Shaping a nanobody against HxsD

The binder covers a strand near the N-terminus of HxsD, a His-Xaa-Ser system protein from Xanthomonadales, along with neighboring loops and one side of a helix. This surface mixes exposed backbone, charged side chains and hydrophobic patches. All structures and binding effects here are computed, and none has been measured in a laboratory.

The target sequence: MAPIRLSMDAGFFSAEVIARTAHRYTDHFFVELTSSDDVHVVTLTPKRDEVDSTSIEGRFRNDALDERLRERIRAETADLQVSLVQSALRQAMPTGPES

The starting nanobody: EVQLQASGGGLVQPGGSLRLSCAASGITVSTALMSWYRQAPGKQREVVATITKRGTPHYQDSVEGRFTISRDMAKNTVYLQMNSLKPEDTAVYFCNAQEYEPIPAEYWGQGTQVTVSS

This is the structural model for those sequences.
Amino acid sequence: MAPIRLSMDAGFFSAEVIARTAHRYTDHFFVELTSSDDVHVVTLTPKRDEVDSTSIEGRFRNDALDERLRERIRAETADLQVSLVQSALRQAMPTGPES
Amino acid sequence: EVQLQASGGGLVQPGGSLRLSCAASGITVSTALMSWYRQAPGKQREVVATITKRGTPHYQDSVEGRFTISRDMAKNTVYLQMNSLKPEDTAVYFCNAQEYEPIPAEYWGQGTQVTVSS
Repeated sequence: MAPIRLSMDAGFFSAEVIARTAHRYTDHFFVELTSSDDVHVVTLTPKRDEVDSTSIEGRFRNDALDERLRERIRAETADLQVSLVQSALRQAMPTGPES
Repeated sequence: EVQLQASGGGLVQPGGSLRLSCAASGITVSTALMSWYRQAPGKQREVVATITKRGTPHYQDSVEGRFTISRDMAKNTVYLQMNSLKPEDTAVYFCNAQEYEPIPAEYWGQGTQVTVSS
């Protein structure tokens, strides 16, 4: 079965984003990821002849954009969680020598 | 409007050479991920070479050592020098550009046919 190969900008897409995107495809494709300085190369090989490979390049790129948005949301949520913990810790700490 | 004008294809004997050109307008080749893809009859399109924004080349294993991707920033053009051509290199070759700022966009040139035949 013929593989589908595409390159993705590593400055824009993190390796984690590409890996998470690729996980969506492992049901029906063998996935190989090759990462270097500024590029990720994704190779998708259908596991069976009947697997529909039509438009897979476009779907993968769109899914990667979605995973990048999810990554940003996860980072913003984690920052909020850290801020809430730090605020709680500051409330629990002594306020100075008179206290 | 972004345009990618691919040229330089043709018919060549095994062991021969061709140079493909991708003249870009509407984008600057140094601010985009520039790639050459190929699609052989009955096969899926595959990346064969990429030049990053920093100018670092990357190649598919089957063409490494035979193909060289480069760019000329004064002409805003990306090249693919193809040496030691084999019949399995026969395909339509496409220039591709990916930009992500301010809005993600991908652009394709029209294909140029490369035929390697005895």

Numbering runs sequentially along each chain, with no antibody scheme. Substitutions are always in the binder, and target residues are marked as such. Each candidate is built from and compared with the incumbent, the best design so far, and is discarded unless it ranks higher.

What does T50R+R54S do to CDR2? T50 hydrogen-bonds to target S7, and R54 forms a salt bridge with target D38. The candidate ranks far lower, and no reliable complex emerges. Arginine may be too long for threonine's place against the strand, while serine cannot supply the charge pairing.

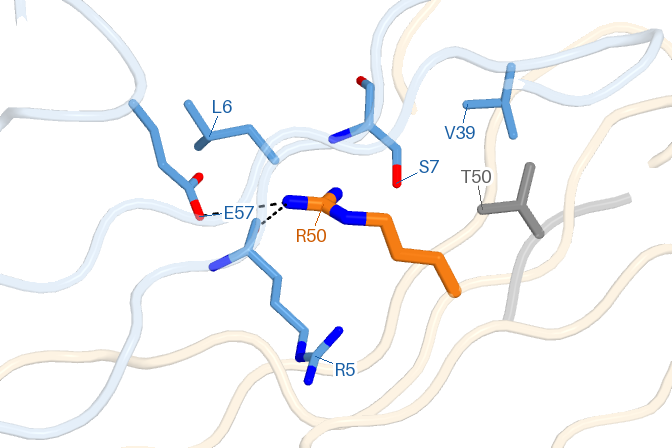
T50R near target R5, L6, S7, V39 and E57, with the old side chain gray, the new one orange and target residues blue. Dashes in these pictures mark polar contacts in a single prediction; the text counts only contacts that most of the models share.

How does CDR3 take Y100S+E101Y? Y100 rests against target D9, F12 and F13, while E101 has no lasting contact. Predicted affinity falls. S100 hydrogen-bonds to target D9 and both new residues touch target F12, but binder S35 loses its hydrogen bond to target S7, which may outweigh the additions.

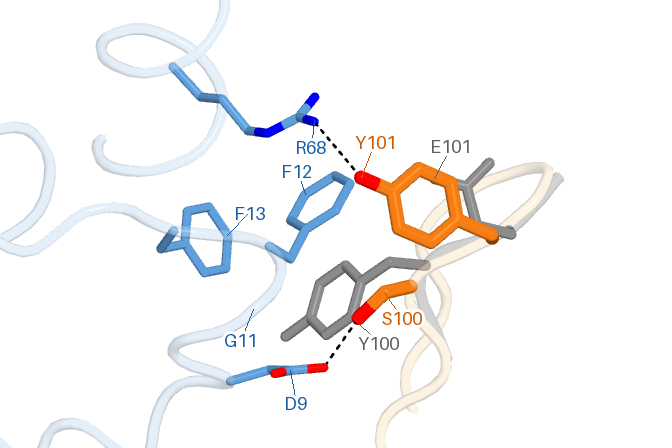
Y100S+E101Y with target D9, F12 and F13.

What happens with L33A+R54K? L33 in CDR1 lies across target S7, M8, D9 and V39, and R54 pairs with target D38. Predicted binding is sharply reduced, and the placement becomes uncertain. Lysine keeps the charge, so a hollow left by alanine is a plausible cause, though neither change is tested alone.

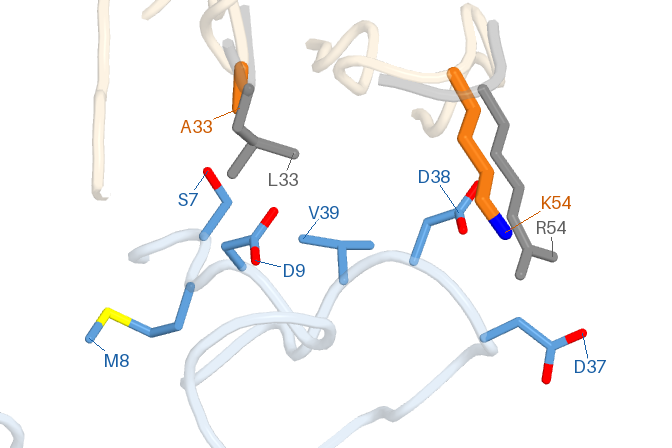
L33A+R54K with target S7, M8, D9, D38 and V39.

How does L33F+I103F fare? L33 covers target S7 through D9 and V39, whereas I103 in CDR3 makes no persistent contact. This candidate ranks far higher and becomes the incumbent. F33 touches the same residues, and F103 stays off the target. Binder Q44 and V47 gain packing on target P3 and S7, respectively, while binder K53 loses its salt bridge to target D9. The broad ring may fill the site better than leucine, but the credit belongs to the pair.

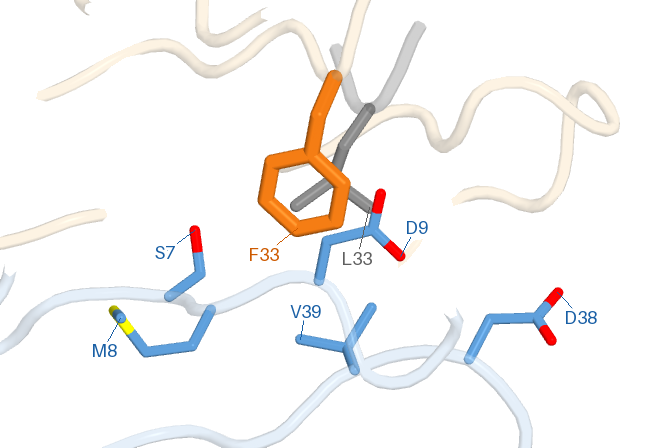
L33F with target S7, M8, D9 and V39.

Where does H58G+Y100H lead? H58 in CDR2 hydrogen-bonds to target S36 and leans on target V39, and Y100 meets target D9, F12 and F13. A much weaker binder is expected. H100 hydrogen-bonds to target D9 and still touches target F12, but G58 makes no stable contact, and binder E106 loses its salt bridge to target R61. Uncovering target V39 probably contributes.

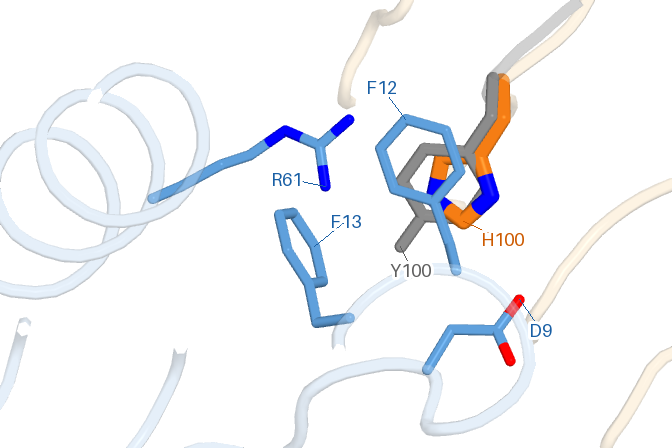
Y100H with target D9, F12, F13 and R61.

What follows from R54I+P104L? In this incumbent, R54 only grazes target D38, and P104 in CDR3 sits against target L65. Predicted affinity falls steeply. I54 remains marginal, L104 leaves the target, and binder Q98 loses its hold on target R61, although binder K53 pairs with target D9 again. Proline's rigidity may be what positions CDR3 against the helix.

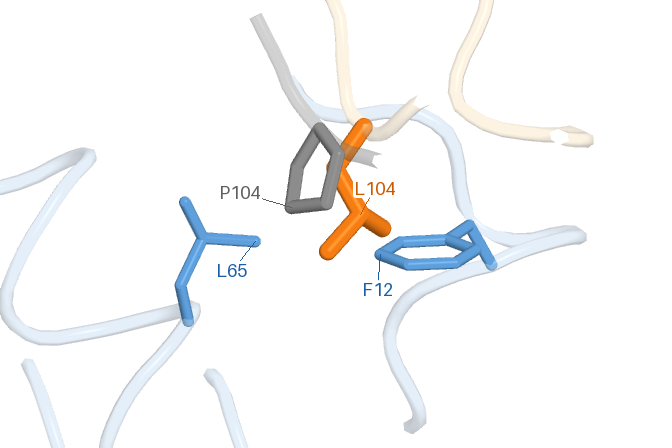
P104L with target F12 and L65.

What about N96L+Y100F, both in CDR3? N96 has no regular target partner, while Y100 lies on target D9, F12 and F13. The candidate ranks far lower and cannot be placed with confidence. Removing two polar groups might disturb the loop, but there are no dependable contacts to explain the result.

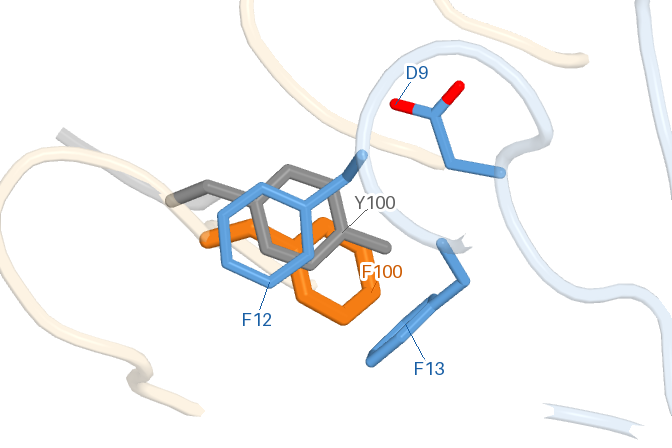
Y100F with target D9, F12 and F13.

How does T52N+Y100L compare? T52 in CDR2 nestles against target D38, and Y100 contacts target D9, F12 and F13. Predicted binding is greatly reduced, with no convincing arrangement of the chains. Asparagine may fit threonine's place poorly, and leucine offers no polar group near target D9.

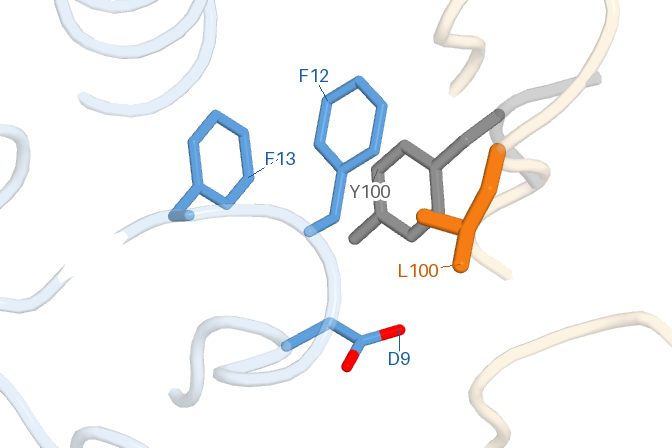
Y100L overlaid on the incumbent's pose, with target D9, F12 and F13.

What is the effect of F33M+Y100F? F33 spans target S7, M8, D9 and V39, and Y100 touches target D9, F12 and F13. There is a large fall in predicted affinity. M33 no longer reaches target V39, and F100 misses target F13. Gains elsewhere, including a hydrogen bond from binder T52 to target D38, do not compensate. Flexible methionine may fill the site less well than a ring.

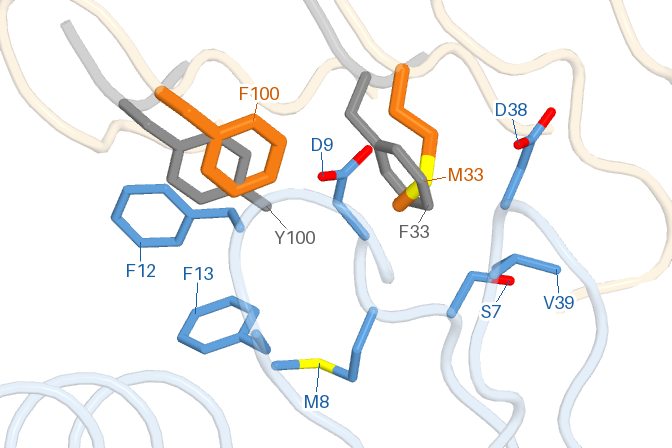
F33M+Y100F with target S7, M8, D9, F12, F13 and V39.

What comes of F33V+E106D? F33 covers the target strand and target V39, while E106 in CDR3 packs against and forms a salt bridge with target R61. The candidate is expected to be a far weaker binder, and its position is unresolved. Both replacements preserve the general chemistry but are shorter, so they may fall short of their partners.

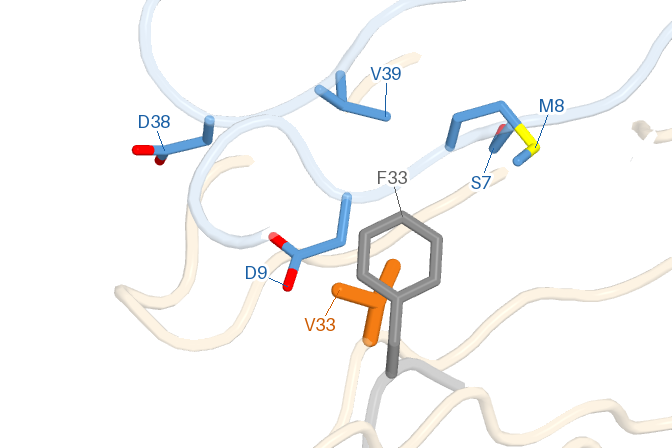
F33V with target S7, M8, D9 and V39.

How does the interface respond to F33N+T56K? F33 rests on target S7 through D9 and V39, and T56 in CDR2 hydrogen-bonds to target D38. The pair ranks much lower. N33 hydrogen-bonds to target D9, and K56 forms a salt bridge with target D37 while touching target D38. However, the packing at 33 disappears, as does binder S35's bond to target S7. New polar links apparently cannot replace that close fit.

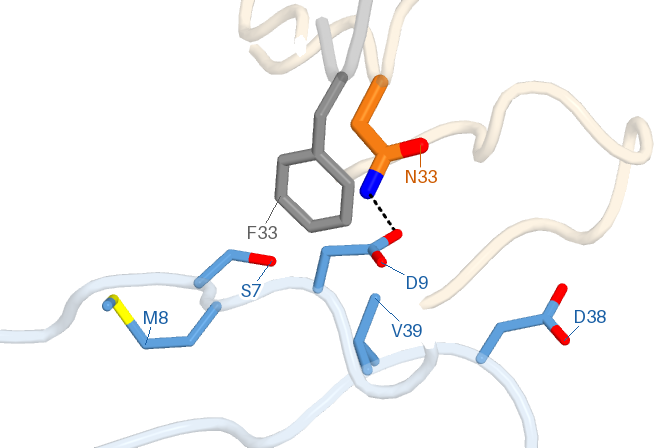
F33N with target S7, M8, D9 and V39.

What does F33Y+S35E do in CDR1? F33 lies against the target strand and target V39, and S35 hydrogen-bonds to target S7. Predicted affinity drops heavily, leaving no trustworthy complex. Both side chains grow, which could crowd the strand, and glutamate may bury a charge there.

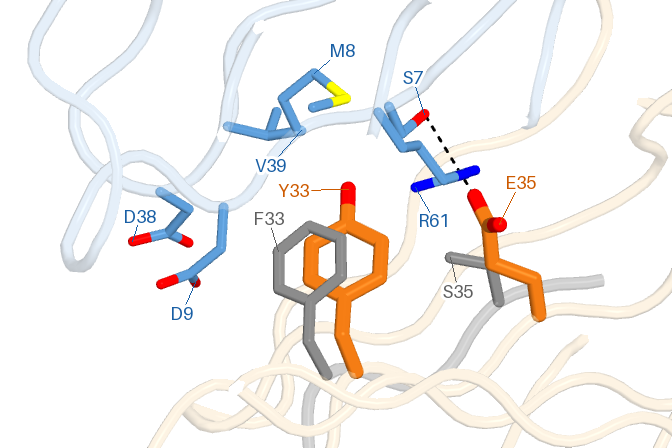
F33Y+S35E with target S7, M8, D9, V39 and R61.

And F33R+T56H? F33 supplies packing on target S7, M8, D9 and V39, and T56 bonds to target D38. Predicted binding is strongly reduced, and no clear binding mode appears. Despite the acidic residues nearby, arginine may be a poor match for a site occupied by a nonpolar ring. Histidine's share is unknown.

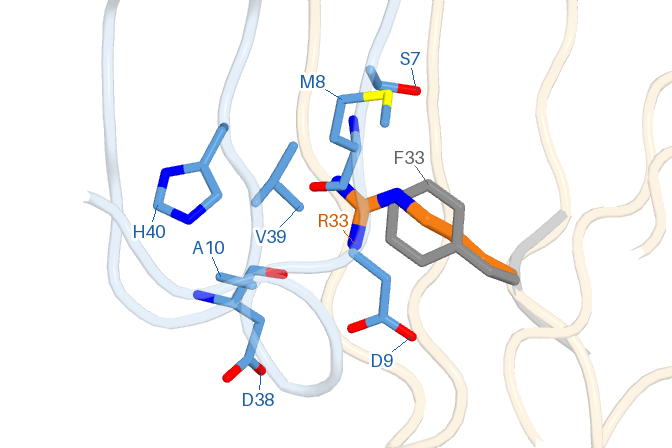
F33R overlaid on the incumbent's pose, with target S7, M8, D9, D38 and V39.

How does CDR2 handle K53I+H58L? K53 just brushes target D9, while H58 bonds to target S36 and touches target V39. This candidate ranks far below the incumbent, with its docking left in doubt. Both replacements are nonpolar, so the loss of histidine's hydrogen bonding and of a positive charge beside an acidic patch may matter.

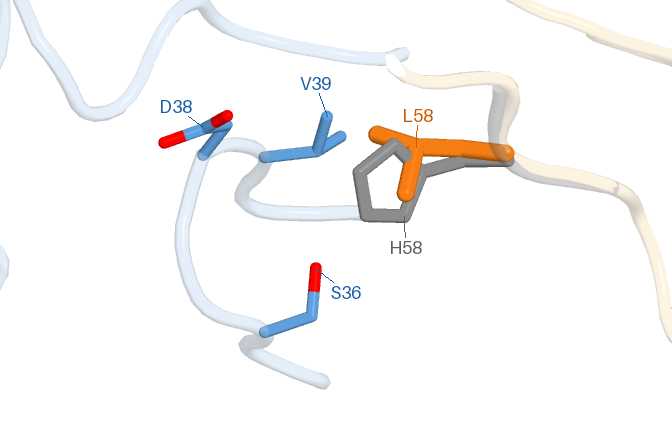
H58L overlaid on the incumbent's pose, with target S36, D38 and V39.

What results from F33Y+H58K? F33 and H58 both touch target V39, with F33 also on the target strand and H58 bonded to target S36. A much weaker binder is expected, and the model settles on no reliable placement. Tyrosine has now fared badly with two different partners, suggesting, without proving, that its hydroxyl is unwelcome.

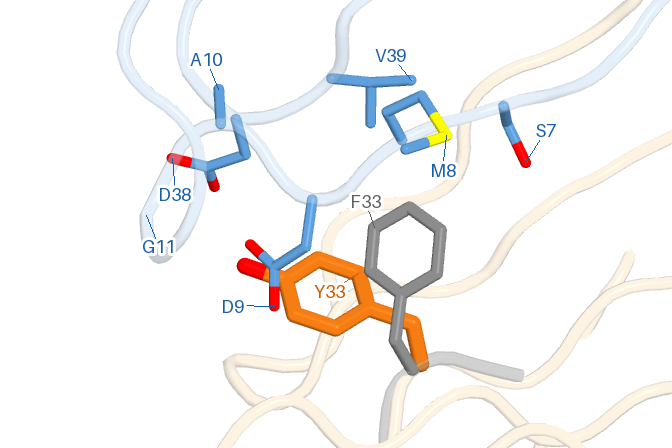
F33Y overlaid on the incumbent's pose, with target S7, M8, D9 and V39.

Where does T56I+Y100E land? T56 hydrogen-bonds to target D38, and Y100 lies against target D9, F12 and F13. Predicted affinity rises, making this the new incumbent. I56 packs against target D38, and E100 keeps contact with target F12 but puts a negative charge near target D9. Elsewhere in the binder, K53 regains its salt bridge to target D9, P104 touches target F12, and the A105 backbone hydrogen-bonds to target R61, whose salt bridge with E106 is lost. The added contacts may offset the repulsion, but neither substitution can be credited alone.

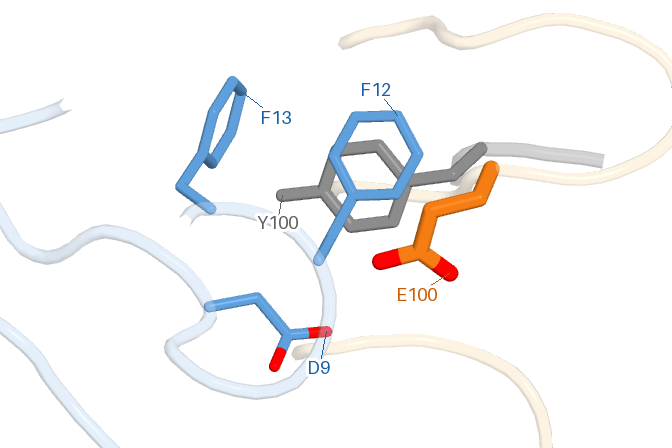
Y100E with target D9, F12 and F13.

What does R54T+P104Q change? R54 now forms a salt bridge with target D38, and P104 touches target F12 and L65. The candidate ranks far lower and yields no credible complex. Threonine gives up the charge, and flexible, polar glutamine probably suits the hydrophobic patch less well than proline.

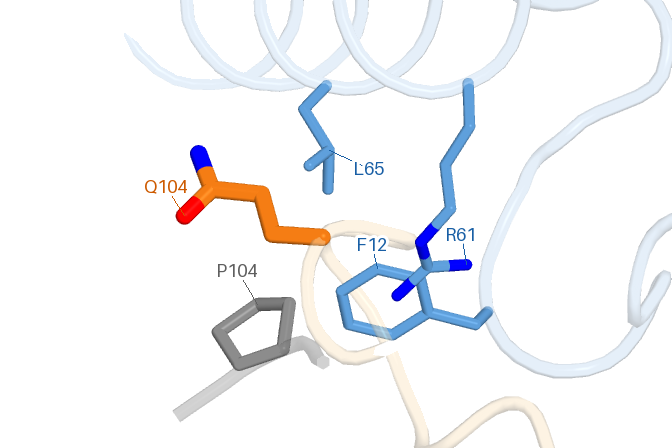
P104Q overlaid on the incumbent's pose, with target F12, R61 and L65.

How does T52N+K53H perform? T52 sits against target D38, and K53 pairs with target D9. Predicted binding is greatly reduced. Both new residues only skim the target, binder A105 loses its bond to target R61, and binder W108 leaves target E57. Histidine, shorter and mostly neutral, is probably a poor substitute in the salt bridge.

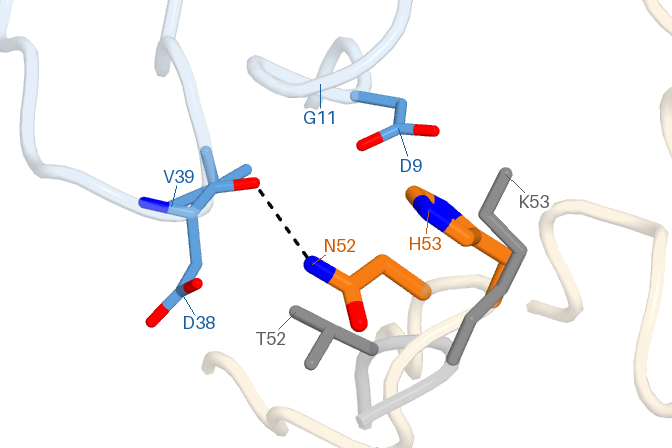
T52N+K53H with target D9, D38 and V39.

What about F33K+K53Y? F33 covers target S7, M8, D9 and V39, and K53 forms a salt bridge with target D9. Predicted affinity falls a long way, and the complex is poorly defined. Swapping the places of a ring and a positive charge likely sacrifices both the packing and the charge pairing.

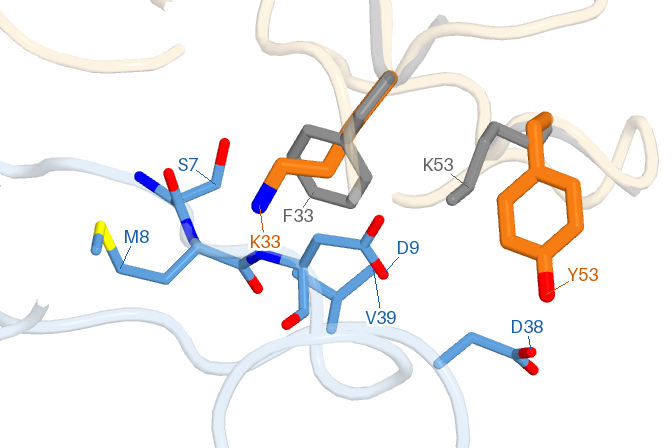
F33K+K53Y overlaid on the incumbent's pose, with target S7, M8, D9 and V39.

The best design overall carries L33F+T56I+Y100E+I103F. It ranks far higher than the start, and its interface is predicted with confidence.

Its sequence: EVQLQASGGGLVQPGGSLRLSCAASGITVSTAFMSWYRQAPGKQREVVATITKRGIPHYQDSVEGRFTISRDMAKNTVYLQMNSLKPEDTAVYFCNAQEEEPFPAEYWGQGTQVTVSS

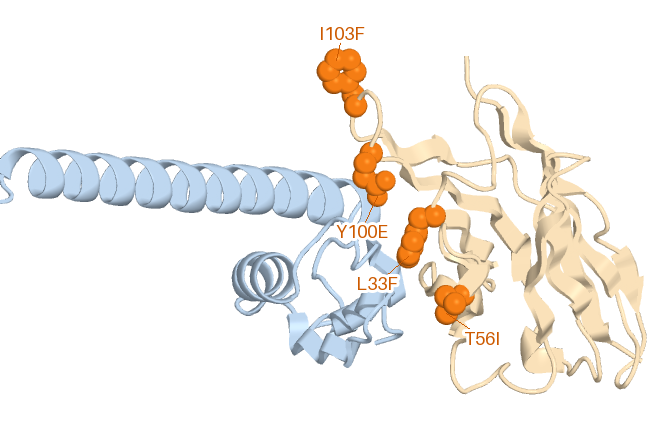
The whole final complex, with the target pale blue, the binder pale orange and side chains that differ from the start as orange spheres.

What does this target want from a binder? The predictions favor a close fit along its strand. Binder R45 and V47 make backbone hydrogen bonds with target R5, Y37 and Q98 bond to the backbone of target S7, and the small hydroxyl side chains of S35 and T50 bond to that serine too. Framework charges complement the target, with E46 meeting target R5 and R45 meeting target E57. At binder position 33, phenylalanine is favored: every candidate that replaces it with a smaller, more flexible, polar or charged residue ranks far lower.

In CDR2, the predictions favor positive K53 and R54 opposite target D9 and D38, compact T52 and I56 against target D38, and the H58 ring over target V39. In CDR3, they favor rigid P104 on target F12 and L65, with Q98, the A105 backbone and E106 around target R61. Position 100 need not be aromatic, since glutamate serves alongside I56. They weigh against crowding the strand, removing the CDR2 charges, replacing the proline and trading the packing at 33 for polar contacts. Because every candidate changes two residues, these preferences remain inferences.